# A nanobody against a DUF5615 family PIN-like protein

The target is a DUF5615 family PIN-like protein from Rubrivirga, possibly a single domain of it.

Target sequence: MRVLLDENVPRKLKREFSSEHEVVTVQEHGWSGVLNGELLRAADAEFEAFVTLDRGIEYQQDRSRLTLRVVIIRAFSDKLEDLVPLAPSVQVALARLAPGGLAHVSG

Starting nanobody, numbered sequentially along the chain: QVQLQESGGGLVQPGGSLRLSCAASGTTDIILYLGWYRQAPGKERELVASILVAGATRYAESVEGRFTISRDNVKNTLYLQMNSLKPEDTAMYYCRDIIENSWGQGTQVTVSS

The predicted pose of the binder on its target:
């Protein structure tokens, strides 16, 4: 699955994804600083999933026309050590989500 | 319905330059995500460069530093400045509205001595 990691997700979390996924960060894709509305619409054109720490996406963005899957990580902090244990749950959520679906993953 | 029309292709010698243009019509809205793609004979169509309405750009590794994508949001026009052209840049170049998956008809660029 082609997966985009939001700017607030540490780049090193990519290492936790299985090789069946092509994982790219917002920064690596050249989209640093792009606001959520534009970001989700652009991502929908190139990616199958979006992984973020920004809980506001669920309530603040209209995703009704998007096929992009969204996973919101609800960790104790934004530090890598708090995100790594959740990576298996993120990948389970990706496998279960239908196009356009949203899931939360928490510790 | 967006209609895209490319222009500016042609025959050029190695080391030369060309500037491609793509005019968008059929909408008054600013197109969010525009890109240039190319297809060489016997190869798959590939991304050359893309640009978001806010100005964030992406380039294929093979053209970075030589090509510059830009857009005029008032004219709804996309540009590609191609410098230091090489024979391997020879291809049909296409303009694309990436969100709506709309393509132009293409403009041929041929780099040959």
């Amino acid at each position: 699955m082609r997966v985009l990691l939001d700017e607030n997700v540490p780049r090193k979390l990519k290492r936790e994804f299985s090789s069946e996924h092509e994982v790219v960060t917002v920064q690596e894709h050249g989209w640093s600083g792009v606001l959520n509305g534009e970001l989700l619409r652009a991502a929908d054109a190139e990616f199958e999933a979006f992984v973020t720490l920004d809980r506001g996406i669920e309530y603040q963005q209209d995703r009704s026309r998007l096929t992009l899957r969204v996973v919101i990580i609800r960790a104790f902090s934004d530090k890598l050590e708090d995100l790594v244990p959740l990576a298996p749950s993120v990948q389970v959520a990706l496998a279960r989500l239908a196009p356009g679906g949203l899931a939360h993953v928490s510790g | 319905q967006v209609q895209l029309q490319e222009s500016g292709g042609g025959l050029v010698q190695p080391g030369g330059s060309l500037r491609l243009s793509c005019a968008a019509s059929g909408t008054t809205d600013i197109i969010l995500y525009l890109g240039w793609y190319r297809q060489a004979p016997g190869k798959e169509r590939e991304l050359v460069a893309s640009i978001l309405v806010a100005g964030a750009t992406r380039y294929a590794e093979s053209v970075e530093g030589r090509f510059t994508i830009s857009r005029d949001n008032v004219k709804n026009t996309l540009y590609l400045q191609m410098n230091s052209l090489k024979p391997e840049d020879t291809a049909m170049y296409y303009c694309r509205d990436i969100i709506e998956n709309s393509w132009g008809q293409g403009t041929q660029v041929t780099v040959s001595s």

All structures and effects on binding described here come from computer predictions of the complex, and none is measured.

## CDR1 beside the target helix

Round 1 makes the swap L32R in the nanobody's CDR1, and predicted binding is reduced. Leu32 rests against Glu38 and Arg41 on a target helix, whereas the arginine variant cannot be placed reliably. Arginine could in principle pair with the glutamate, but it may instead be repelled by the target's Arg41. The starting design remains the reference, the best design so far.

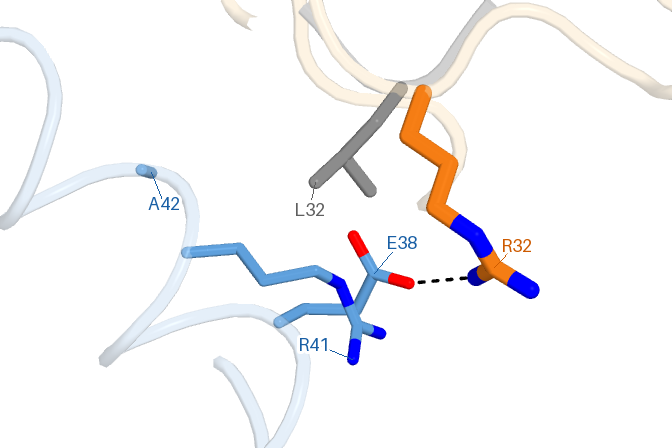
L32R beside target Glu38, Arg41 and Ala42, with the old side chain in gray, the new one in orange and the target's residues in blue. In every panel, a dashed line is a polar contact in that particular model; only those that persist from model to model count as bonds in the text.

## CDR2 and CDR3 along the helix

Round 2 combines A54S in CDR2 with I98F in CDR3, and predicted affinity rises. Ala54 only grazes the target's Glu38, while Ser54 hydrogen-bonds to it through both backbone and side chain, a natural use for a hydroxyl near a carboxylate. Ile98 brushes the target's Ala45, while Phe98 lies against target Glu46. The round cannot divide the credit, and both swaps enter the reference.

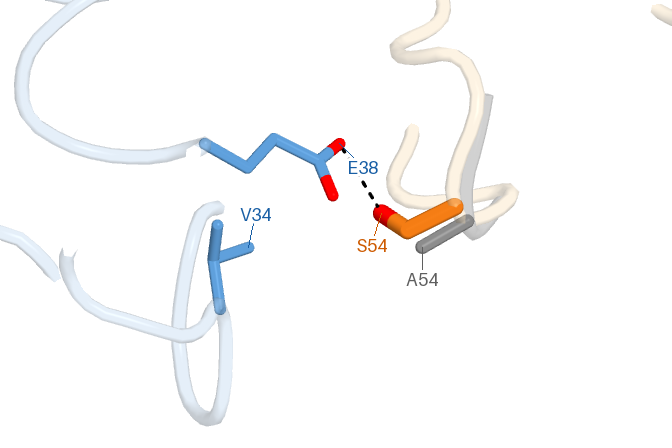
A54S with target Val34 and Glu38.

With S54Y and F98L in round 3, predicted binding is sharply reduced. The reference's Ser54 bonds to target Glu38 and its Phe98 meets target Glu46, but the variant has no dependable binding position. Tyrosine carries its hydroxyl much farther from the backbone than serine does, which may matter, although the leucine could also contribute.

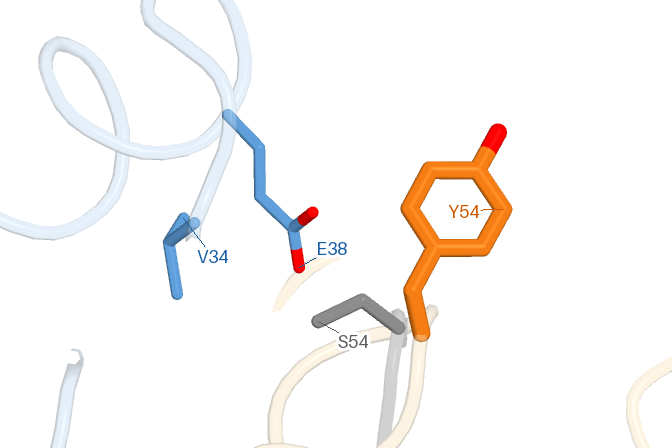
S54Y with target Val34 and Glu38.

Round 4 tries S54T alone, and predicted affinity falls steeply. Threonine keeps a hydroxyl and adds only a methyl group, yet the serine's bonds to target Glu38 give way to an uncertain complex. The branch may turn the hydroxyl away or disturb the loop. A hydroxyl by itself appears insufficient.

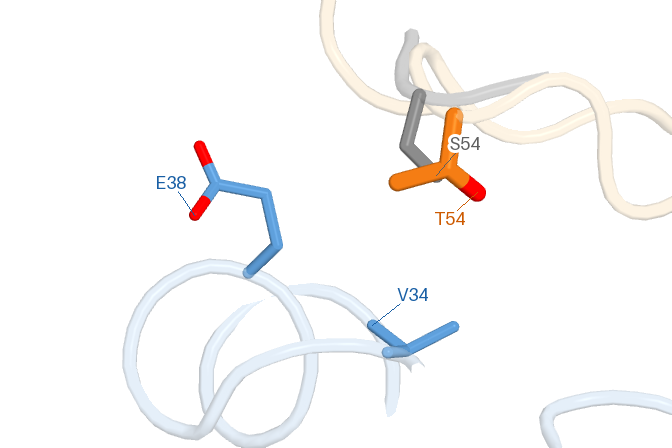
S54T with target Val34 and Glu38.

## CDR2 facing the target loop and helix

Pairing S54K with T57Y in round 5 leaves predicted binding greatly reduced. In the reference, Ser54 bonds to target Glu38 and Thr57 just reaches Gly30 in a target loop. No trustworthy arrangement emerges for the variant. Lysine complements the glutamate's charge but may be too long to use it, and the added bulk of tyrosine is an equally possible cause.

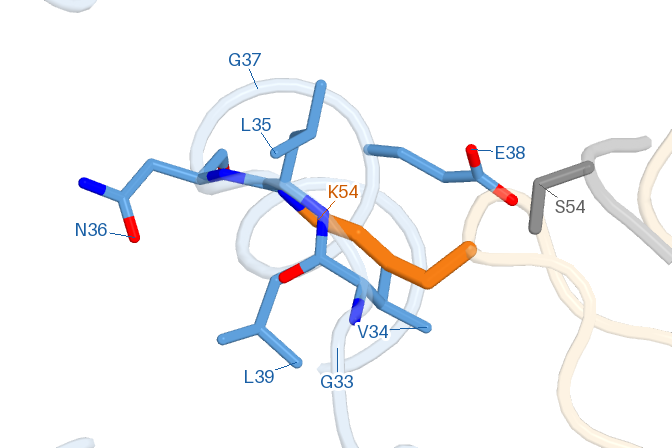
S54K laid onto the earlier design's pose, with target Gly33, Val34, Leu35, Asn36, Gly37, Glu38 and Leu39.

Round 6 brings S54D and A56S, and predicted affinity drops a long way. Ser54 donates a hydrogen bond to target Glu38, and Ala56 lightly touches the target loop at Gly30, Trp31 and Val34. After the swaps, the nanobody's position is unresolved. Aspartate would face a like charge and serine would add polarity near hydrophobic groups, so either could be responsible.

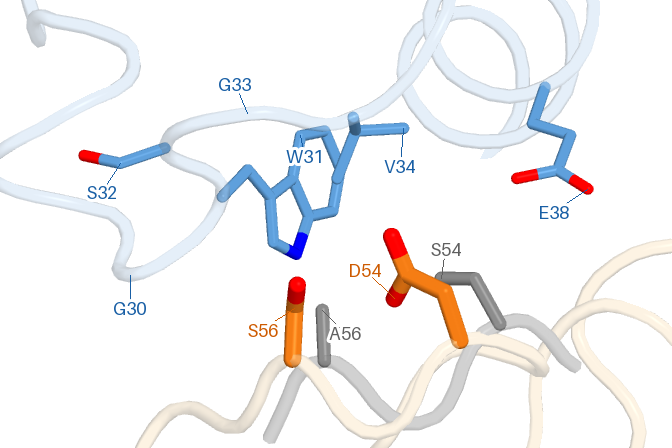
S54D and A56S with target Gly30, Trp31, Ser32, Gly33, Val34 and Glu38.

In round 7 the swap is L52Y, and predicted binding is strongly reduced. The nanobody's Leu52 spans the target's loop and helix, touching Trp31, Val34, Glu38 and Ala42. Tyrosine yields no convincing complex. Its longer, rigid, polar-tipped side chain probably suits this largely hydrophobic patch less well than leucine does.

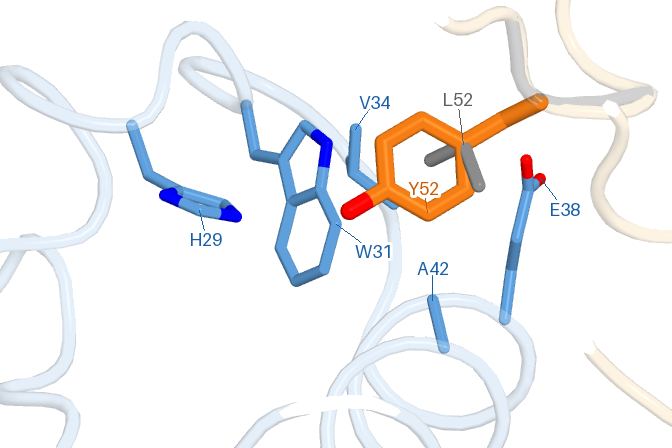
L52Y laid onto the earlier design's pose, with target His29, Trp31, Val34, Glu38 and Ala42.

## The helix face from Glu38 to Glu46

Predicted affinity falls heavily in round 8, which joins L32A to S54D. Both original residues meet target Glu38, Leu32 by packing and Ser54 by hydrogen bonding, and Leu32 also covers target Arg41. The variant's placement is uncertain. Alanine offers less packing surface and aspartate may repel the glutamate, but their effects cannot be separated.

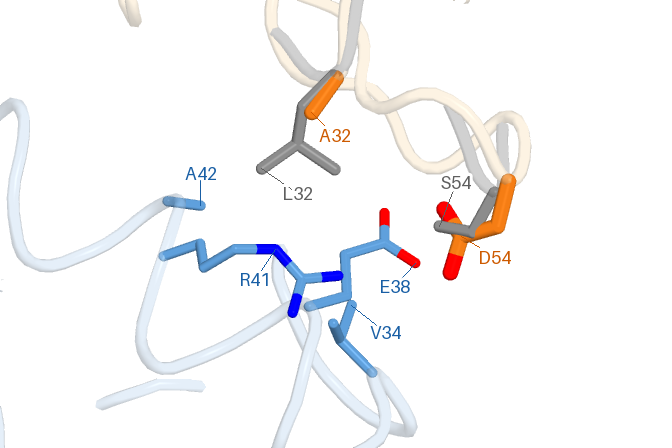
L32A and S54D laid onto the earlier design's pose, with target Val34, Glu38, Arg41 and Ala42.

Round 9 makes F98V, and predicted binding is improved. Phe98 lies against target Glu46, whereas the smaller Val98 only skims target Ala45. The contacts do not explain the gain, though an aromatic ring beside a carboxylate may contribute little. The result hints that the serine drove the gain in round 2. Val98 joins the reference.

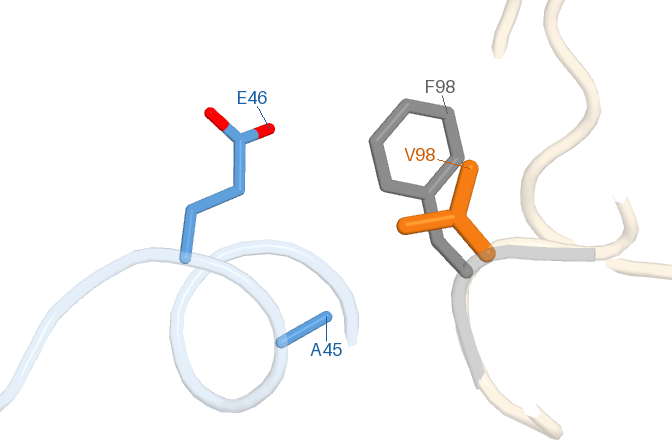
F98V with target Ala45 and Glu46.

## Around Trp31, Val34 and Glu38

A56S is tested alone in round 10, and predicted affinity falls markedly. The light contacts of Ala56 with target Gly30, Trp31 and Val34 look minor, yet with serine there is no reliable complex. A hydroxyl may be costly to shield from water beside these nonpolar groups. This swap could therefore have been enough to cause the loss in round 6.

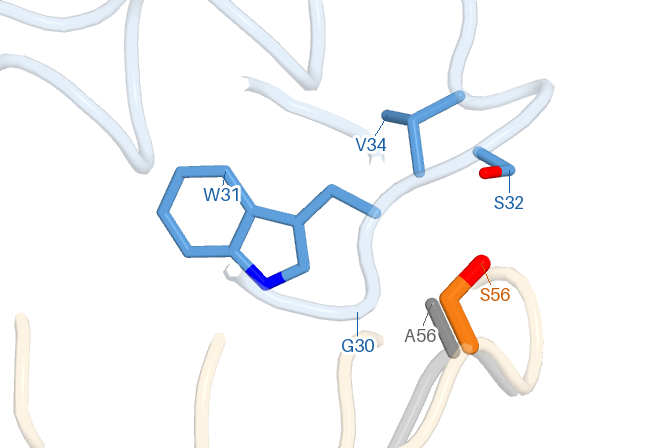
A56S with target Gly30, Trp31, Ser32 and Val34.

Round 11 introduces L52R and S54W, and predicted binding is severely reduced. Leu52 covers the patch around target Trp31 and Val34, with Ser54 bonded to target Glu38 nearby. The prediction cannot settle where the variant sits. A charge on the hydrophobic patch and a large ring in place of the serine are both plausible causes.

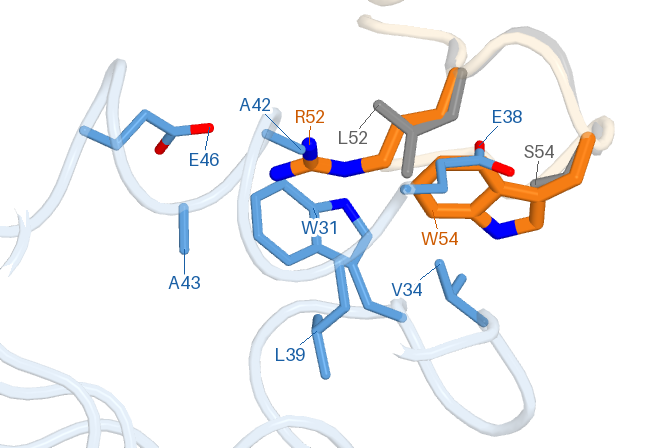
L52R and S54W laid onto the earlier design's pose, with target Trp31, Val34, Glu38, Leu39, Ala42, Ala43 and Glu46.

Round 12 tries S54L, and predicted affinity falls by a wide margin. This variant still takes up a defined position. Leu54 keeps the backbone hydrogen bond to target Glu38 and packs against that residue, and the neighbouring Val53 gains a backbone bond to it. The serine's side-chain bond is gone, however, and the new contacts apparently do not compensate.

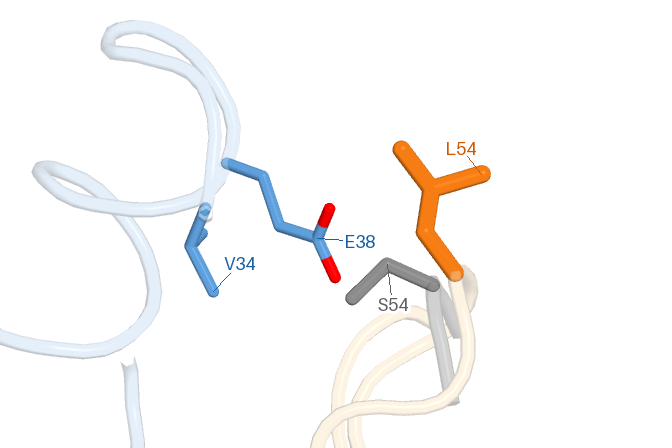
S54L with target Val34 and Glu38.

## The three CDRs on the helix

When round 13 combines S54D with V98F, predicted binding is much reduced. Ser54 bonds to target Glu38 and Val98 grazes target Ala45, but the variant has no credible placement. Phenylalanine is already known from round 9 to rank below valine, though it allows a defined complex. That casts suspicion on repulsion between Asp54 and the target's Glu38, without isolating it.

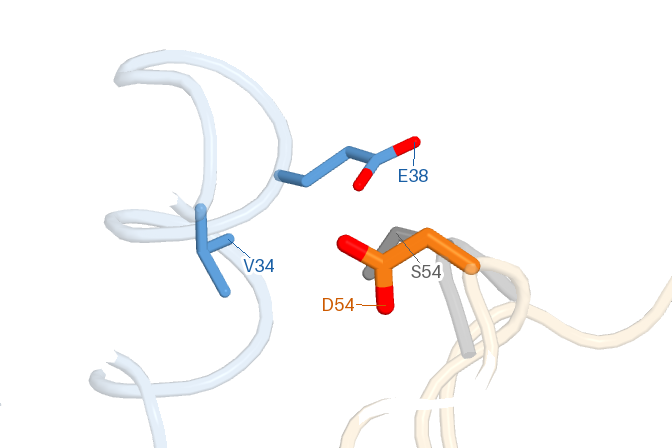
S54D with target Val34 and Glu38.

Round 14 swaps in Y33E and A56I, and predicted affinity drops sharply. Tyr33 in CDR1 packs against target Trp31, Ala42 and Glu46 and hydrogen-bonds to Glu46, while Ala56 sits lightly on the target loop. The variant's binding mode is undetermined. Glutamate would give up the ring and bring a negative charge toward Glu46, and isoleucine might crowd the loop, so neither can be singled out.

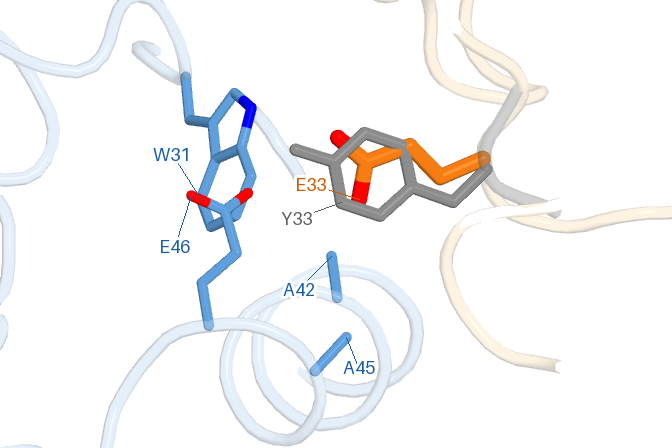
Y33E laid onto the earlier design's pose, with target Trp31, Ala42, Ala45 and Glu46.

For I99F, the CDR3 swap of round 15, predicted binding is greatly reduced. Ile99 makes only glancing contact with target Arg41, Ala42 and Ala45, which might suggest room for a larger residue. Phenylalanine nevertheless leaves the complex poorly defined. Its ring may not fit against the helix, although the contacts alone do not establish this.

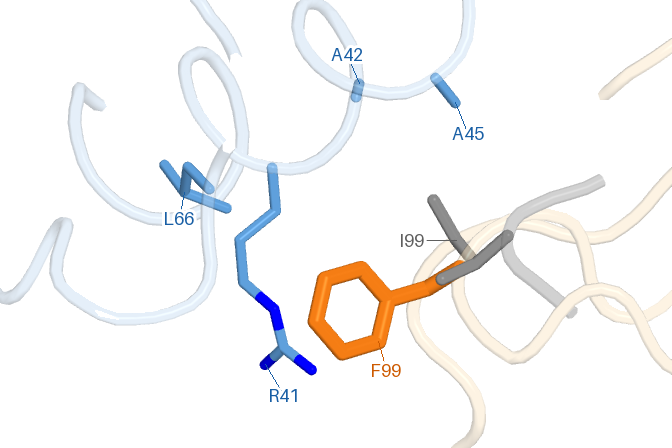
I99F with target Arg41, Ala42, Ala45 and Leu66.

## CDR2 at Glu38

Round 16 makes V53H, and predicted affinity rises. Val53 packs against target Glu38, whereas His53 hydrogen-bonds to it through the backbone. The benefit may come from how the loop sits, since no bond from the histidine ring is seen. Val53 forms such a backbone bond in round 12, so histidine is not required for it. His53 is carried into the reference.

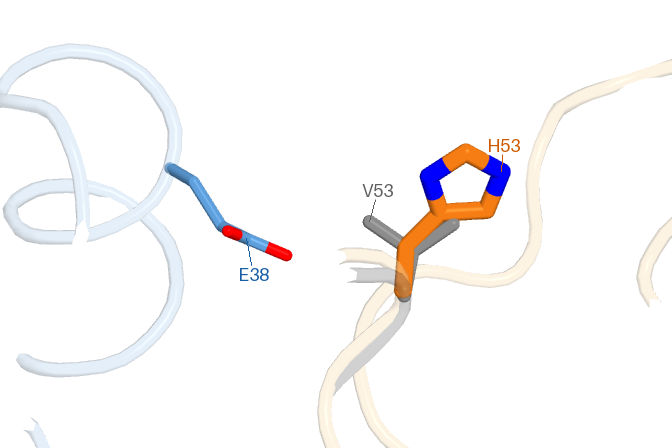
V53H with target Glu38.

With S54V in round 17, predicted affinity falls steeply. Val54 retains the backbone bond to target Glu38 and packs against target Val34 and Glu38, but it has no hydroxyl to donate. Elsewhere, the nanobody's Leu32 loses a contact that it makes with target Ala42 in the reference. As with leucine, nonpolar packing seems a poor substitute for the serine's bond. The contacts do not explain why valine keeps a defined position when the similarly shaped threonine does not.

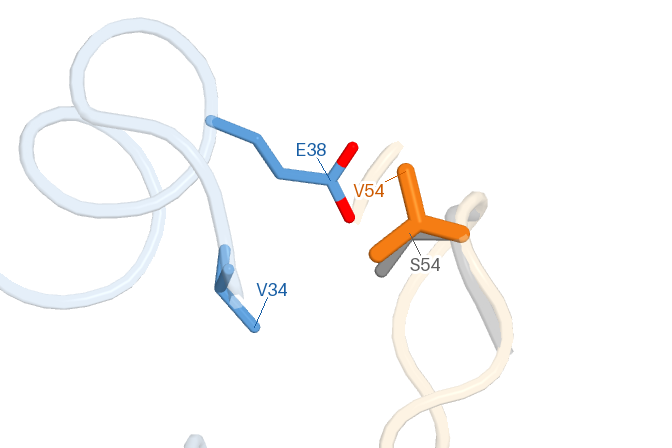
S54V with target Val34 and Glu38.

## The assembled interface

The best design is the one from round 16, which differs from the start by V53H, A54S and I98V. Its predicted binding is greatly improved over the starting nanobody, and the modelled interface is moderately confident.

Final sequence: QVQLQESGGGLVQPGGSLRLSCAASGTTDIILYLGWYRQAPGKERELVASILHSGATRYAESVEGRFTISRDNVKNTLYLQMNSLKPEDTAMYYCRDVIENSWGQGTQVTVSS

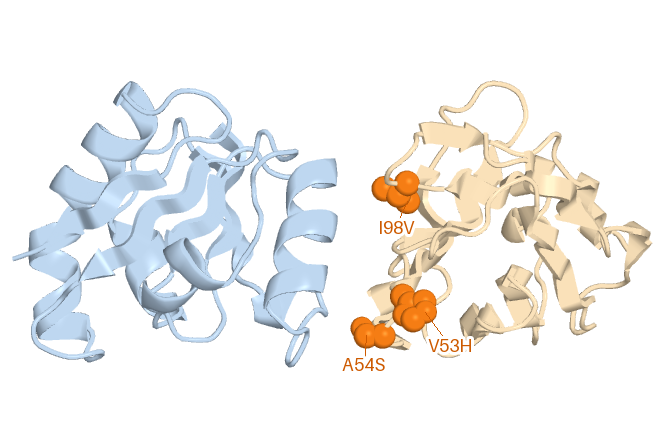
The whole final complex, with the target in pale blue, the nanobody in pale orange and the side chains that differ from the start as orange spheres.

## What the target asks of a binder

The predictions favor hydrogen-bond donors gathered on the target's Glu38. The nanobody supplies them through the backbone of His53 and through the backbone and hydroxyl of Ser54. Position 54 appears to need a small, unbranched donor. Threonine, valine and leucine each lower predicted affinity on their own, and every pair of swaps that puts a charged or aromatic residue there does so too.

Around this polar centre, the predictions favor keeping the leucines. The nanobody's Leu52 covers target Trp31, Val34, Glu38 and Ala42, and its Leu32 lies on target Glu38, Arg41 and Ala42. The nanobody's Tyr33 combines ring packing with a hydrogen bond to target Glu46, although it is never changed alone. Its Arg58 packs against target His29 and bonds to that residue's backbone, but no alternative is tested.

At the nanobody's lightly touching positions, the predictions favor aliphatic side chains: alanine at 56, valine at 98 and isoleucine at 99. They argue against arginine at 32, tyrosine at 52, serine at 56 and phenylalanine at 98 or 99. On this target, a faint contact is a poor guide to whether a position can accept more bulk or polarity.